User: My target is a cyclic nucleotide-binding protein from Azorhizobium: MSLDQDVVLLQSVPTFRALSAEALRALAISVEERRLSPGEVLFRAGEPADCGYVVRTGRIEVFTAKGDRRAQRLEVTPGGLVGEMALILERPRPADAVAIDAATVLRIPRTTFLRVLESFPEAAVELRKLIAQRVETVLRSLDGLRDKLETPVRPPARKG
My starting binder is a nanobody: EVQLVESGGGLVQPGGSLRLSCAASGYSVSSLVMGWYRQAPGKGREFVAAIIDPSIILYADSVKGRFTISRDNSKNTVYLQMNSLRAEDTAVYYCAAFFFELPGPFYWGQGTQVTVSS

Predicted structure:
Amino acid sequence: MSLDQDVVLLQSVPTFRALSAEALRALAISVEERRLSPGEVLFRAGEPADCGYVVRTGRIEVFTAKGDRRAQRLEVTPGGLVGEMALILERPRPADAVAIDAATVLRIPRTTFLRVLESFPEAAVELRKLIAQRVETVLRSLDGLRDKLETPVRPPARKG
Amino acid sequence: EVQLVESGGGLVQPGGSLRLSCAASGYSVSSLVMGWYRQAPGKGREFVAAIIDPSIILYADSVKGRFTISRDNSKNTVYLQMNSLRAEDTAVYYCAAFFFELPGPFYWGQGTQVTVSS
Repeated sequence: MSLDQDVVLLQSVPTFRALSAEALRALAISVEERRLSPGEVLFRAGEPADCGYVVRTGRIEVFTAKGDRRAQRLEVTPGGLVGEMALILERPRPADAVAIDAATVLRIPRTTFLRVLESFPEAAVELRKLIAQRVETVLRSLDGLRDKLETPVRPPARKG
Repeated sequence: EVQLVESGGGLVQPGGSLRLSCAASGYSVSSLVMGWYRQAPGKGREFVAAIIDPSIILYADSVKGRFTISRDNSKNTVYLQMNSLRAEDTAVYYCAAFFFELPGPFYWGQGTQVTVSS
């Protein structure tokens, strides 16, 4: 796994489109590889979060639990980002993440990510705009309903 | 499942203030995008404000500078402080929540009436 291959992988992550090639290279130098067996827990809801993960191989399921059932589920495939908000915010994990099959992920510590953003302030501005725009798009999808408020089924917007 | 209960609505004169509360249960407000919508009579629902984190807050242009959204994690509650109220702010105000990083429905409260009139 070369540095160049890791840069290409990180480049494919939609959230990281705000980052220049220089910023992506700086990030790629600092990521840590982690291997997961099928069924291995990456993290559990409520745990302190200090990092995000990019899936390189395999599949990760992210889900909320309701009793012994899995609710609100998302399958993250190669090029996908797990724990995105942990890269910029200190808050507990909102969900469980478990490997569906044998997987390899790149761990991105928040401290590393924020240090990269300090070195590339234009990227930090664009990333904040990207996150705000994604949230605003979801929130405004509900504008204009007159007779009753409905709960829309919104598929994940992740493309990789 | 996430349940939301609004309170704090009422009748107020133009220029007055109200503070709405949204108590959440079933999940931590710190793990959700929390927001406020409003619906005036005969109109569609309108976005008002949202909070993901104290550093990431969104407002509709019509309320910027007059309304402030905030969050108290210890009470699992989100607030909307409404100042300099106008007749056009009259509406049923709904608390809303969703998971940013997961698919799924929006969760809604039952709404609280805000009426601005002399």
Where does it sit?

Advisor: It is modelled against the target's helical stretch from Arg128 to Leu142, the region from Glu84 to Pro94, and strands around Gln72. Numbering is sequential along each chain, with no antibody scheme. All structures and binding effects here are computed, not measured.

User: Does Phe99Leu make it a better binder?

Advisor: No, it's predicted to be no different. In CDR3, Phe99 rests against target Thr64 and Gln72, which leucine only grazes, so that packing seems dispensable. The starting sequence remains the working design.

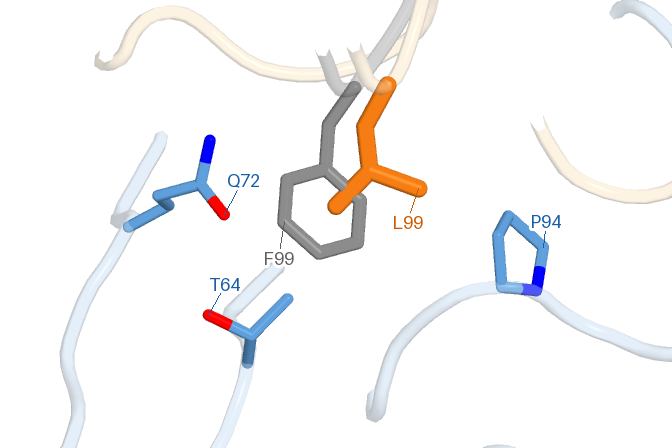
Phe99Leu, with the old side chain gray, the new one orange, and target Thr64, Gln72 and Pro94 blue. Dashes in these pictures mark polar contacts in a single prediction; a bond that most other predictions lack is treated as absent in the text.

User: Give me a call on Phe98Leu: keep, cut, or indifferent?

Advisor: Indifferent; predicted binding is flat. This CDR3 ring lies against target Val138 and Leu139, which leucine hardly reaches. Binder Ile52 picks up target Met85, perhaps compensating. Phe98 stays.

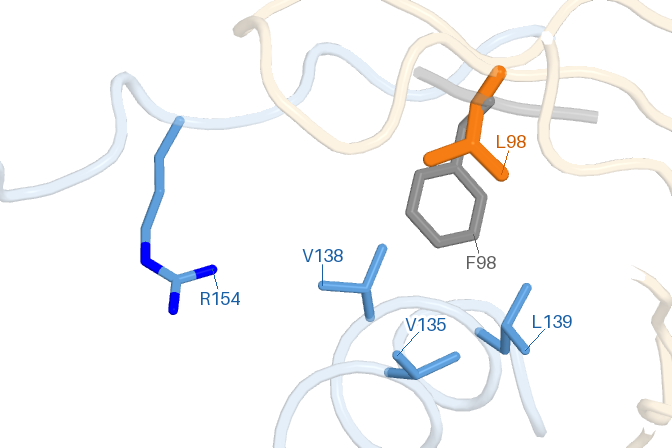
Phe98Leu beside target Val135, Val138 and Leu139.

User: Does Ala50Tyr make it stickier?

Advisor: No, less sticky in the prediction. Ala50 in CDR2 touches target Leu139. Tyrosine meets Val135 instead, while binder Ile52 loses that same partner and Phe47 loses its backbone hydrogen bond to target Asp143. The ring probably crowds its neighbours.

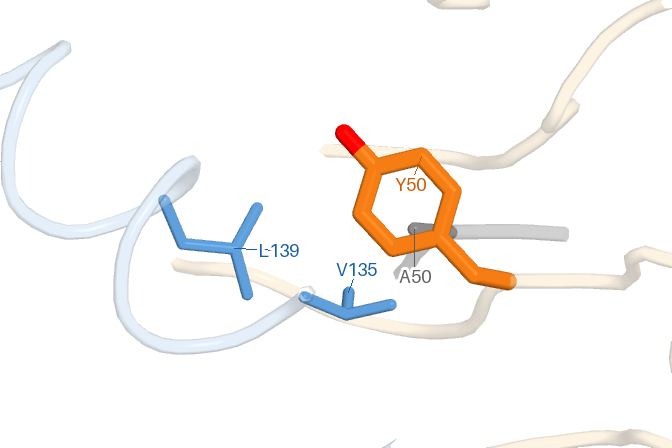
Ala50Tyr beside target Val135 and Leu139.

User: Choose one label for Pro103Arg: beneficial, detrimental, or neutral.

Advisor: Detrimental, as modelled. Pro103 in CDR3 nestles against target Arg73, Leu74 and Pro155. Arginine gives up those contacts and lands near target Arg134, where the positive charges likely repel.

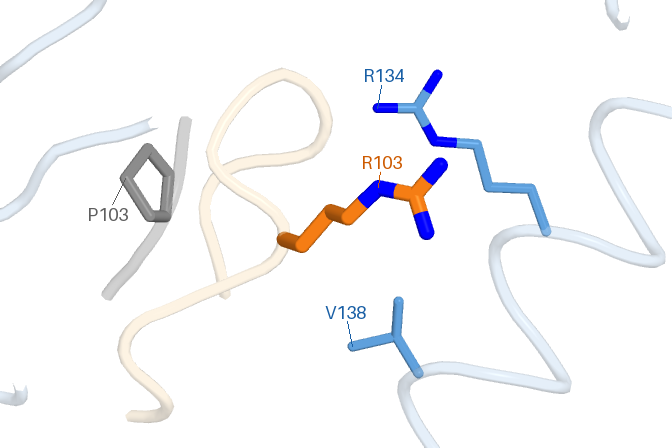
Pro103Arg near target Arg134 and Val138, with the old binder laid onto the new pose.

User: Is the Ile56Lys variant worse at binding than the working design?

Advisor: Yes, it's predicted to be worse. Ile56 in CDR2 brushes target Met85, Ile88 and Leu89, whereas lysine only skims Ala132. A charge may suit this hydrophobic patch poorly, though such light contacts explain little.

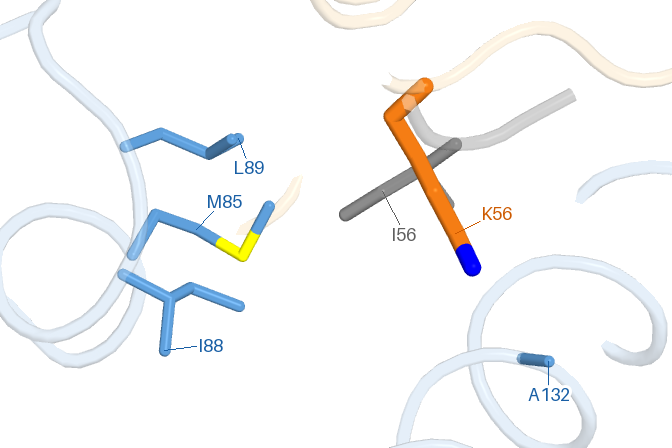
Ile56Lys with target Met85, Ile88, Leu89 and Ala132.

User: Might the Glu101Leu variant bind more poorly?

Advisor: Yes, far poorer binding is expected. Glu101 in CDR3 hydrogen-bonds to the backbone of target Glu84 and Met85 and forms a salt bridge with Arg91. Leucine's side chain can do neither, a plausible cause, but the variant has no reliable pose to inspect.

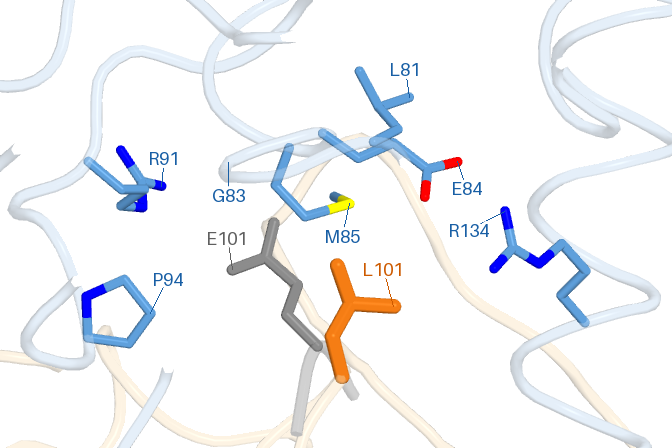
Glu101Leu with target Glu84, Met85 and Arg91.

User: Does Ser31Pro make a better binder?

Advisor: No, the prediction is about the same. Ser31 in CDR1 makes a backbone hydrogen bond to target Arg91 and touches Pro94. Proline merely grazes Arg91, but binder Val29 takes up Pro94, which may offset the loss. The working design is still unchanged.

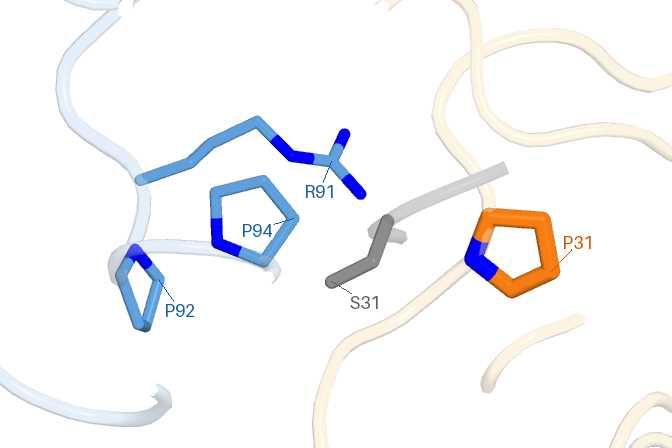
Ser31Pro beside target Arg91, Pro92 and Pro94.

User: What's the call on Phe100Tyr: keep, cut, or indifferent?

Advisor: Keep; predicted binding improves. Phe100 in CDR3 sits against target Met85, Arg134 and Val135. Tyrosine retains Met85 and Val135, adds Ile131, and hydrogen-bonds to Glu84 and, backbone to backbone, Ala157. A ring tipped with a hydroxyl seems to suit this hydrophobic spot with an acidic edge. This becomes the working design.

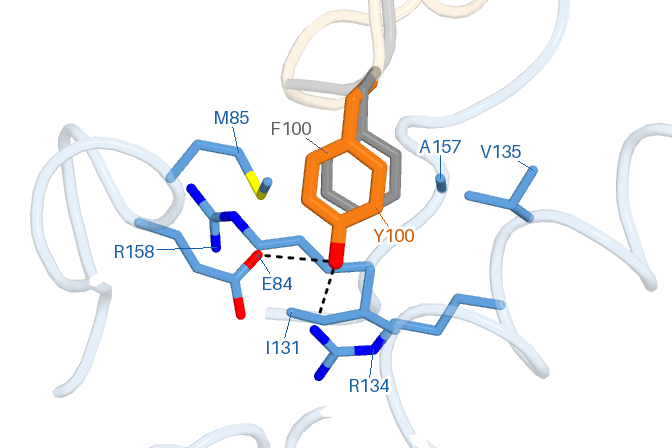
Phe100Tyr among target Glu84, Met85, Ile131, Val135 and Ala157.

User: Does Glu101Val make that design stickier?

Advisor: No, it's predicted to be less sticky. Glu101 still bonds to the backbone of target Glu84 and Met85, while valine only skims Leu74 and Glu84. The short, branched side chain apparently offers too little in exchange.

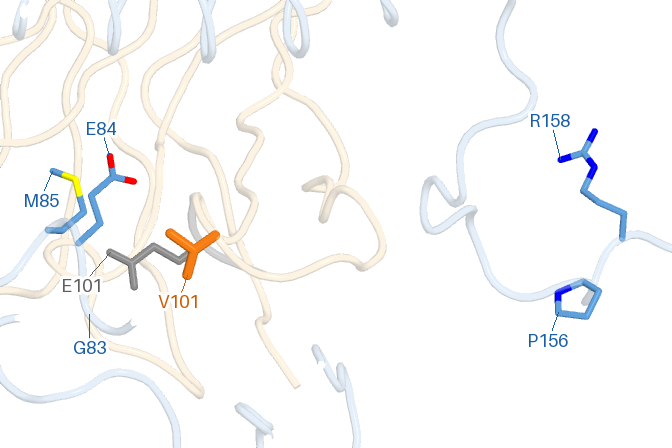
Glu101Val beside target Gly83, Glu84 and Met85.

User: Is Ser30Thr beneficial, detrimental, or neutral?

Advisor: Neutral, by prediction. Either residue at this CDR1 position makes a backbone hydrogen bond to target Arg91, so the extra methyl seems to matter little. Ser30 stays.

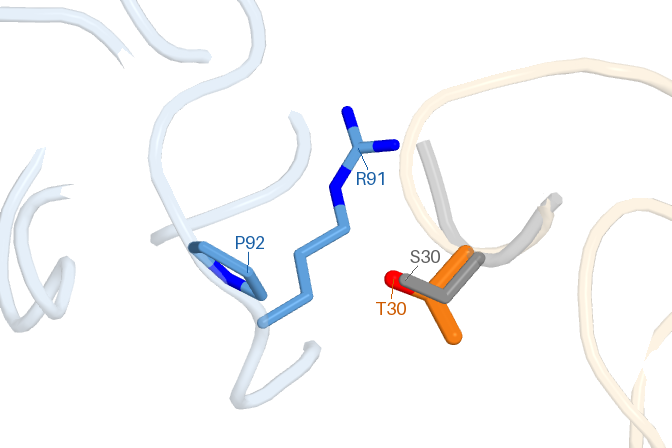
Ser30Thr beside target Arg91 and Pro92.

User: With Tyr100 in place, is Glu101Leu worse than the working design?

Advisor: No, they're predicted to be comparable. Leucine loses the backbone bonds and only brushes target Leu74, Glu84 and Arg134, but binder Leu102 gains target Leu74 and Pro103 gains Gln72, which valine didn't achieve. Glutamate may also be worth less here, since it lacks its earlier Arg91 salt bridge and sits near the like-charged Glu84. Glu101 stays.

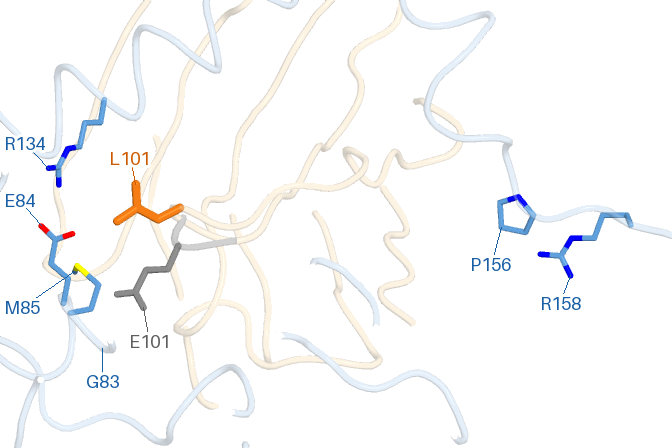
Glu101Leu with target Gly83, Glu84, Met85 and Arg134.

User: Might Tyr100Asn bind more poorly?

Advisor: Yes, poorer binding is expected. The hydrogen bond to target Glu84 and the packing against Met85, Ile131 and Val135 give way to a backbone hydrogen bond with Arg154. Asparagine is probably too small and polar to replace the ring.

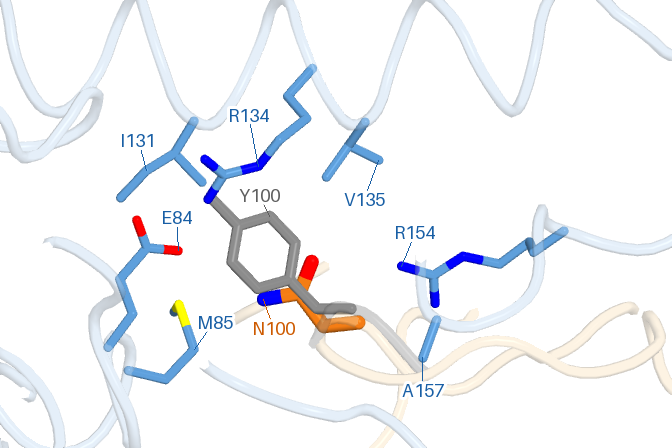
Tyr100Asn with target Glu84, Met85, Ile131, Val135 and Arg154.

User: Does Tyr100Arg make a better binder?

Advisor: No, a far worse one is predicted. No dependable pose emerges, so its contacts are unknown. Presumably a flexible, charged chain fits badly where the ring met hydrophobic target residues, close to the positive Arg134.

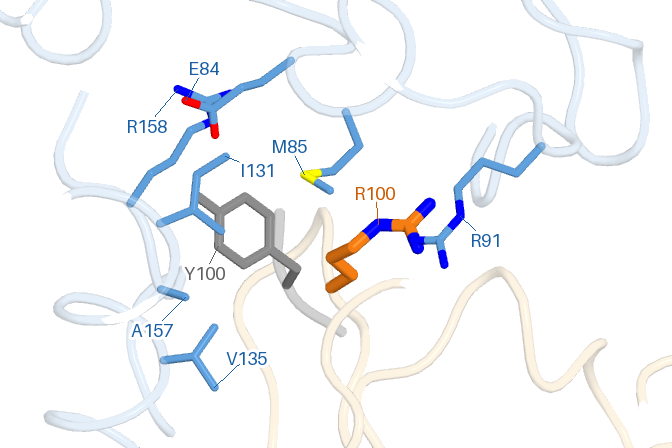
Tyr100Arg laid onto the earlier design's pose, with target Glu84, Met85, Ile131 and Val135.

User: Your call on Pro105Glu: keep, cut, or indifferent?

Advisor: Keep; predicted binding improves greatly. Both residues at this CDR3 position lean on target Gln72, so the local contact doesn't explain it. Elsewhere, binder Asp53 gains a salt bridge with target Arg91, Ile56 meets Ala132 and Tyr100 meets Arg134, while binder Phe99 and Pro103 lose strand contacts. Removing proline may let the loop resettle. This is now the working design.

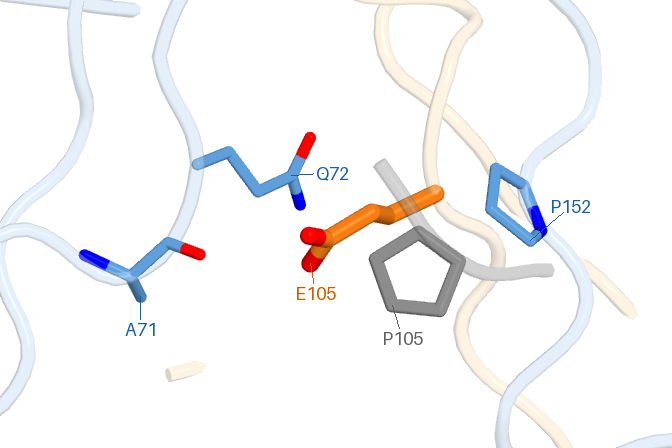
Pro105Glu near target Ala71, Gln72 and Pro152.

User: Does Leu102Gly make it stickier?

Advisor: No, far less sticky, as modelled. Leu102 in CDR3 presses against target Val62 and Gln72, whereas glycine just grazes Leu74. The binder's Asp53 salt bridge also goes. Glycine likely leaves a gap and loosens the loop.

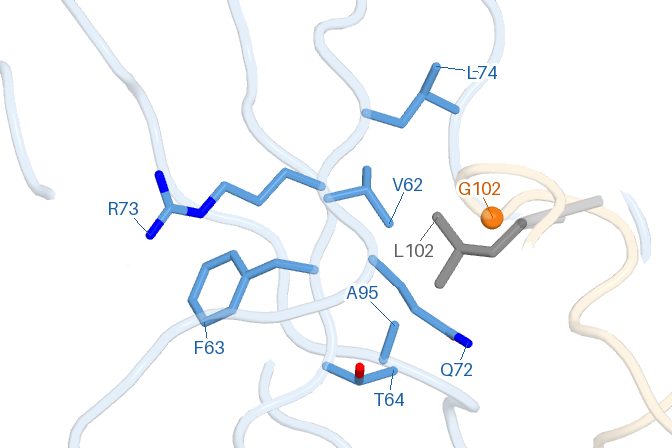
Leu102Gly beside target Val62, Gln72 and Leu74.

User: Pick a label for Gly104Asn: beneficial, detrimental, or neutral.

Advisor: Neutral, as computed. Gly104 in CDR3 scarcely reaches target Val153 and Arg154, and asparagine only skims Gln72, suggesting a peripheral position. Gly104 stays.

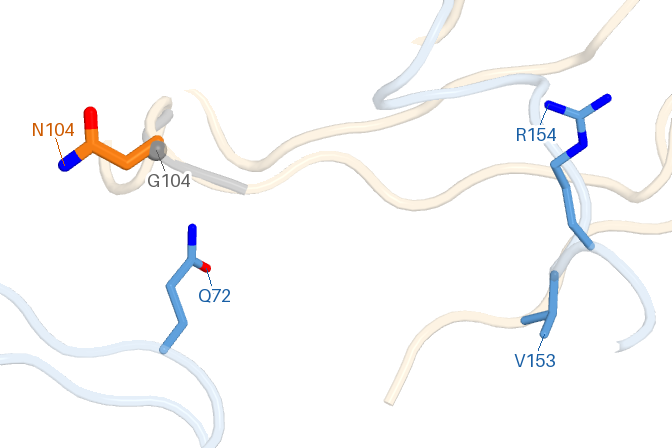
Gly104Asn near target Gln72, Val153 and Arg154.

User: Which design is best overall?

Advisor: Phe100Tyr/Pro105Glu, which has a confidently modelled interface and is predicted to bind far better than the start: EVQLVESGGGLVQPGGSLRLSCAASGYSVSSLVMGWYRQAPGKGREFVAAIIDPSIILYADSVKGRFTISRDNSKNTVYLQMNSLRAEDTAVYYCAAFFYELPGEFYWGQGTQVTVSS

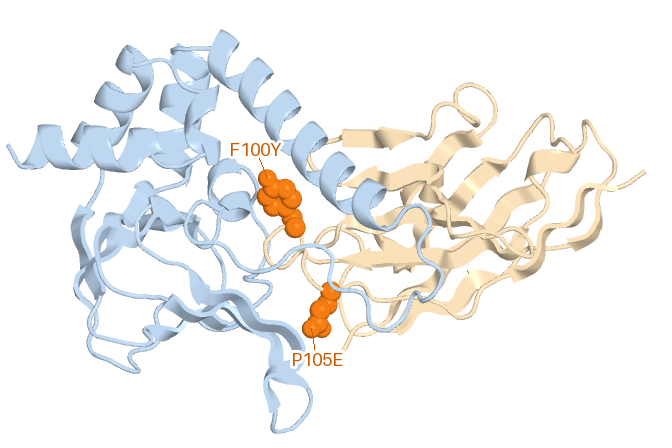
The final complex, with the target pale blue, the binder pale orange and the Phe100Tyr/Pro105Glu side chains as orange spheres.

User: So what does this target want from a binder?

Advisor: The predictions favor an interface centred on CDR3. They prefer an aromatic ring at binder position 100, best as tyrosine, which covers target Met85, Ile131 and Val135 and hydrogen-bonds to Glu84 and Arg134. They favor leucine's bulk at 102, against target Val62 and Gln72, and glutamate over proline at 105, though the role of its charge is unclear. Glutamate is the safest choice at 101, where leucine is tolerated only alongside Tyr100.

Around that core, binder Tyr37, Phe47, Ala50, Ile52, Phe98 and Phe106 cover the hydrophobic helix face of target Val135, Val138, Leu139 and Leu142. A small residue is favored at binder position 50 and a hydrophobic one at 56, while 30, 31, 98, 99 and 104 accept the mutations tried without gain.

The predictions argue against bulk at 50, positive charge at 56, 100 or 103, valine at 101, and stripping away the ring at 100 or the side chain at 102.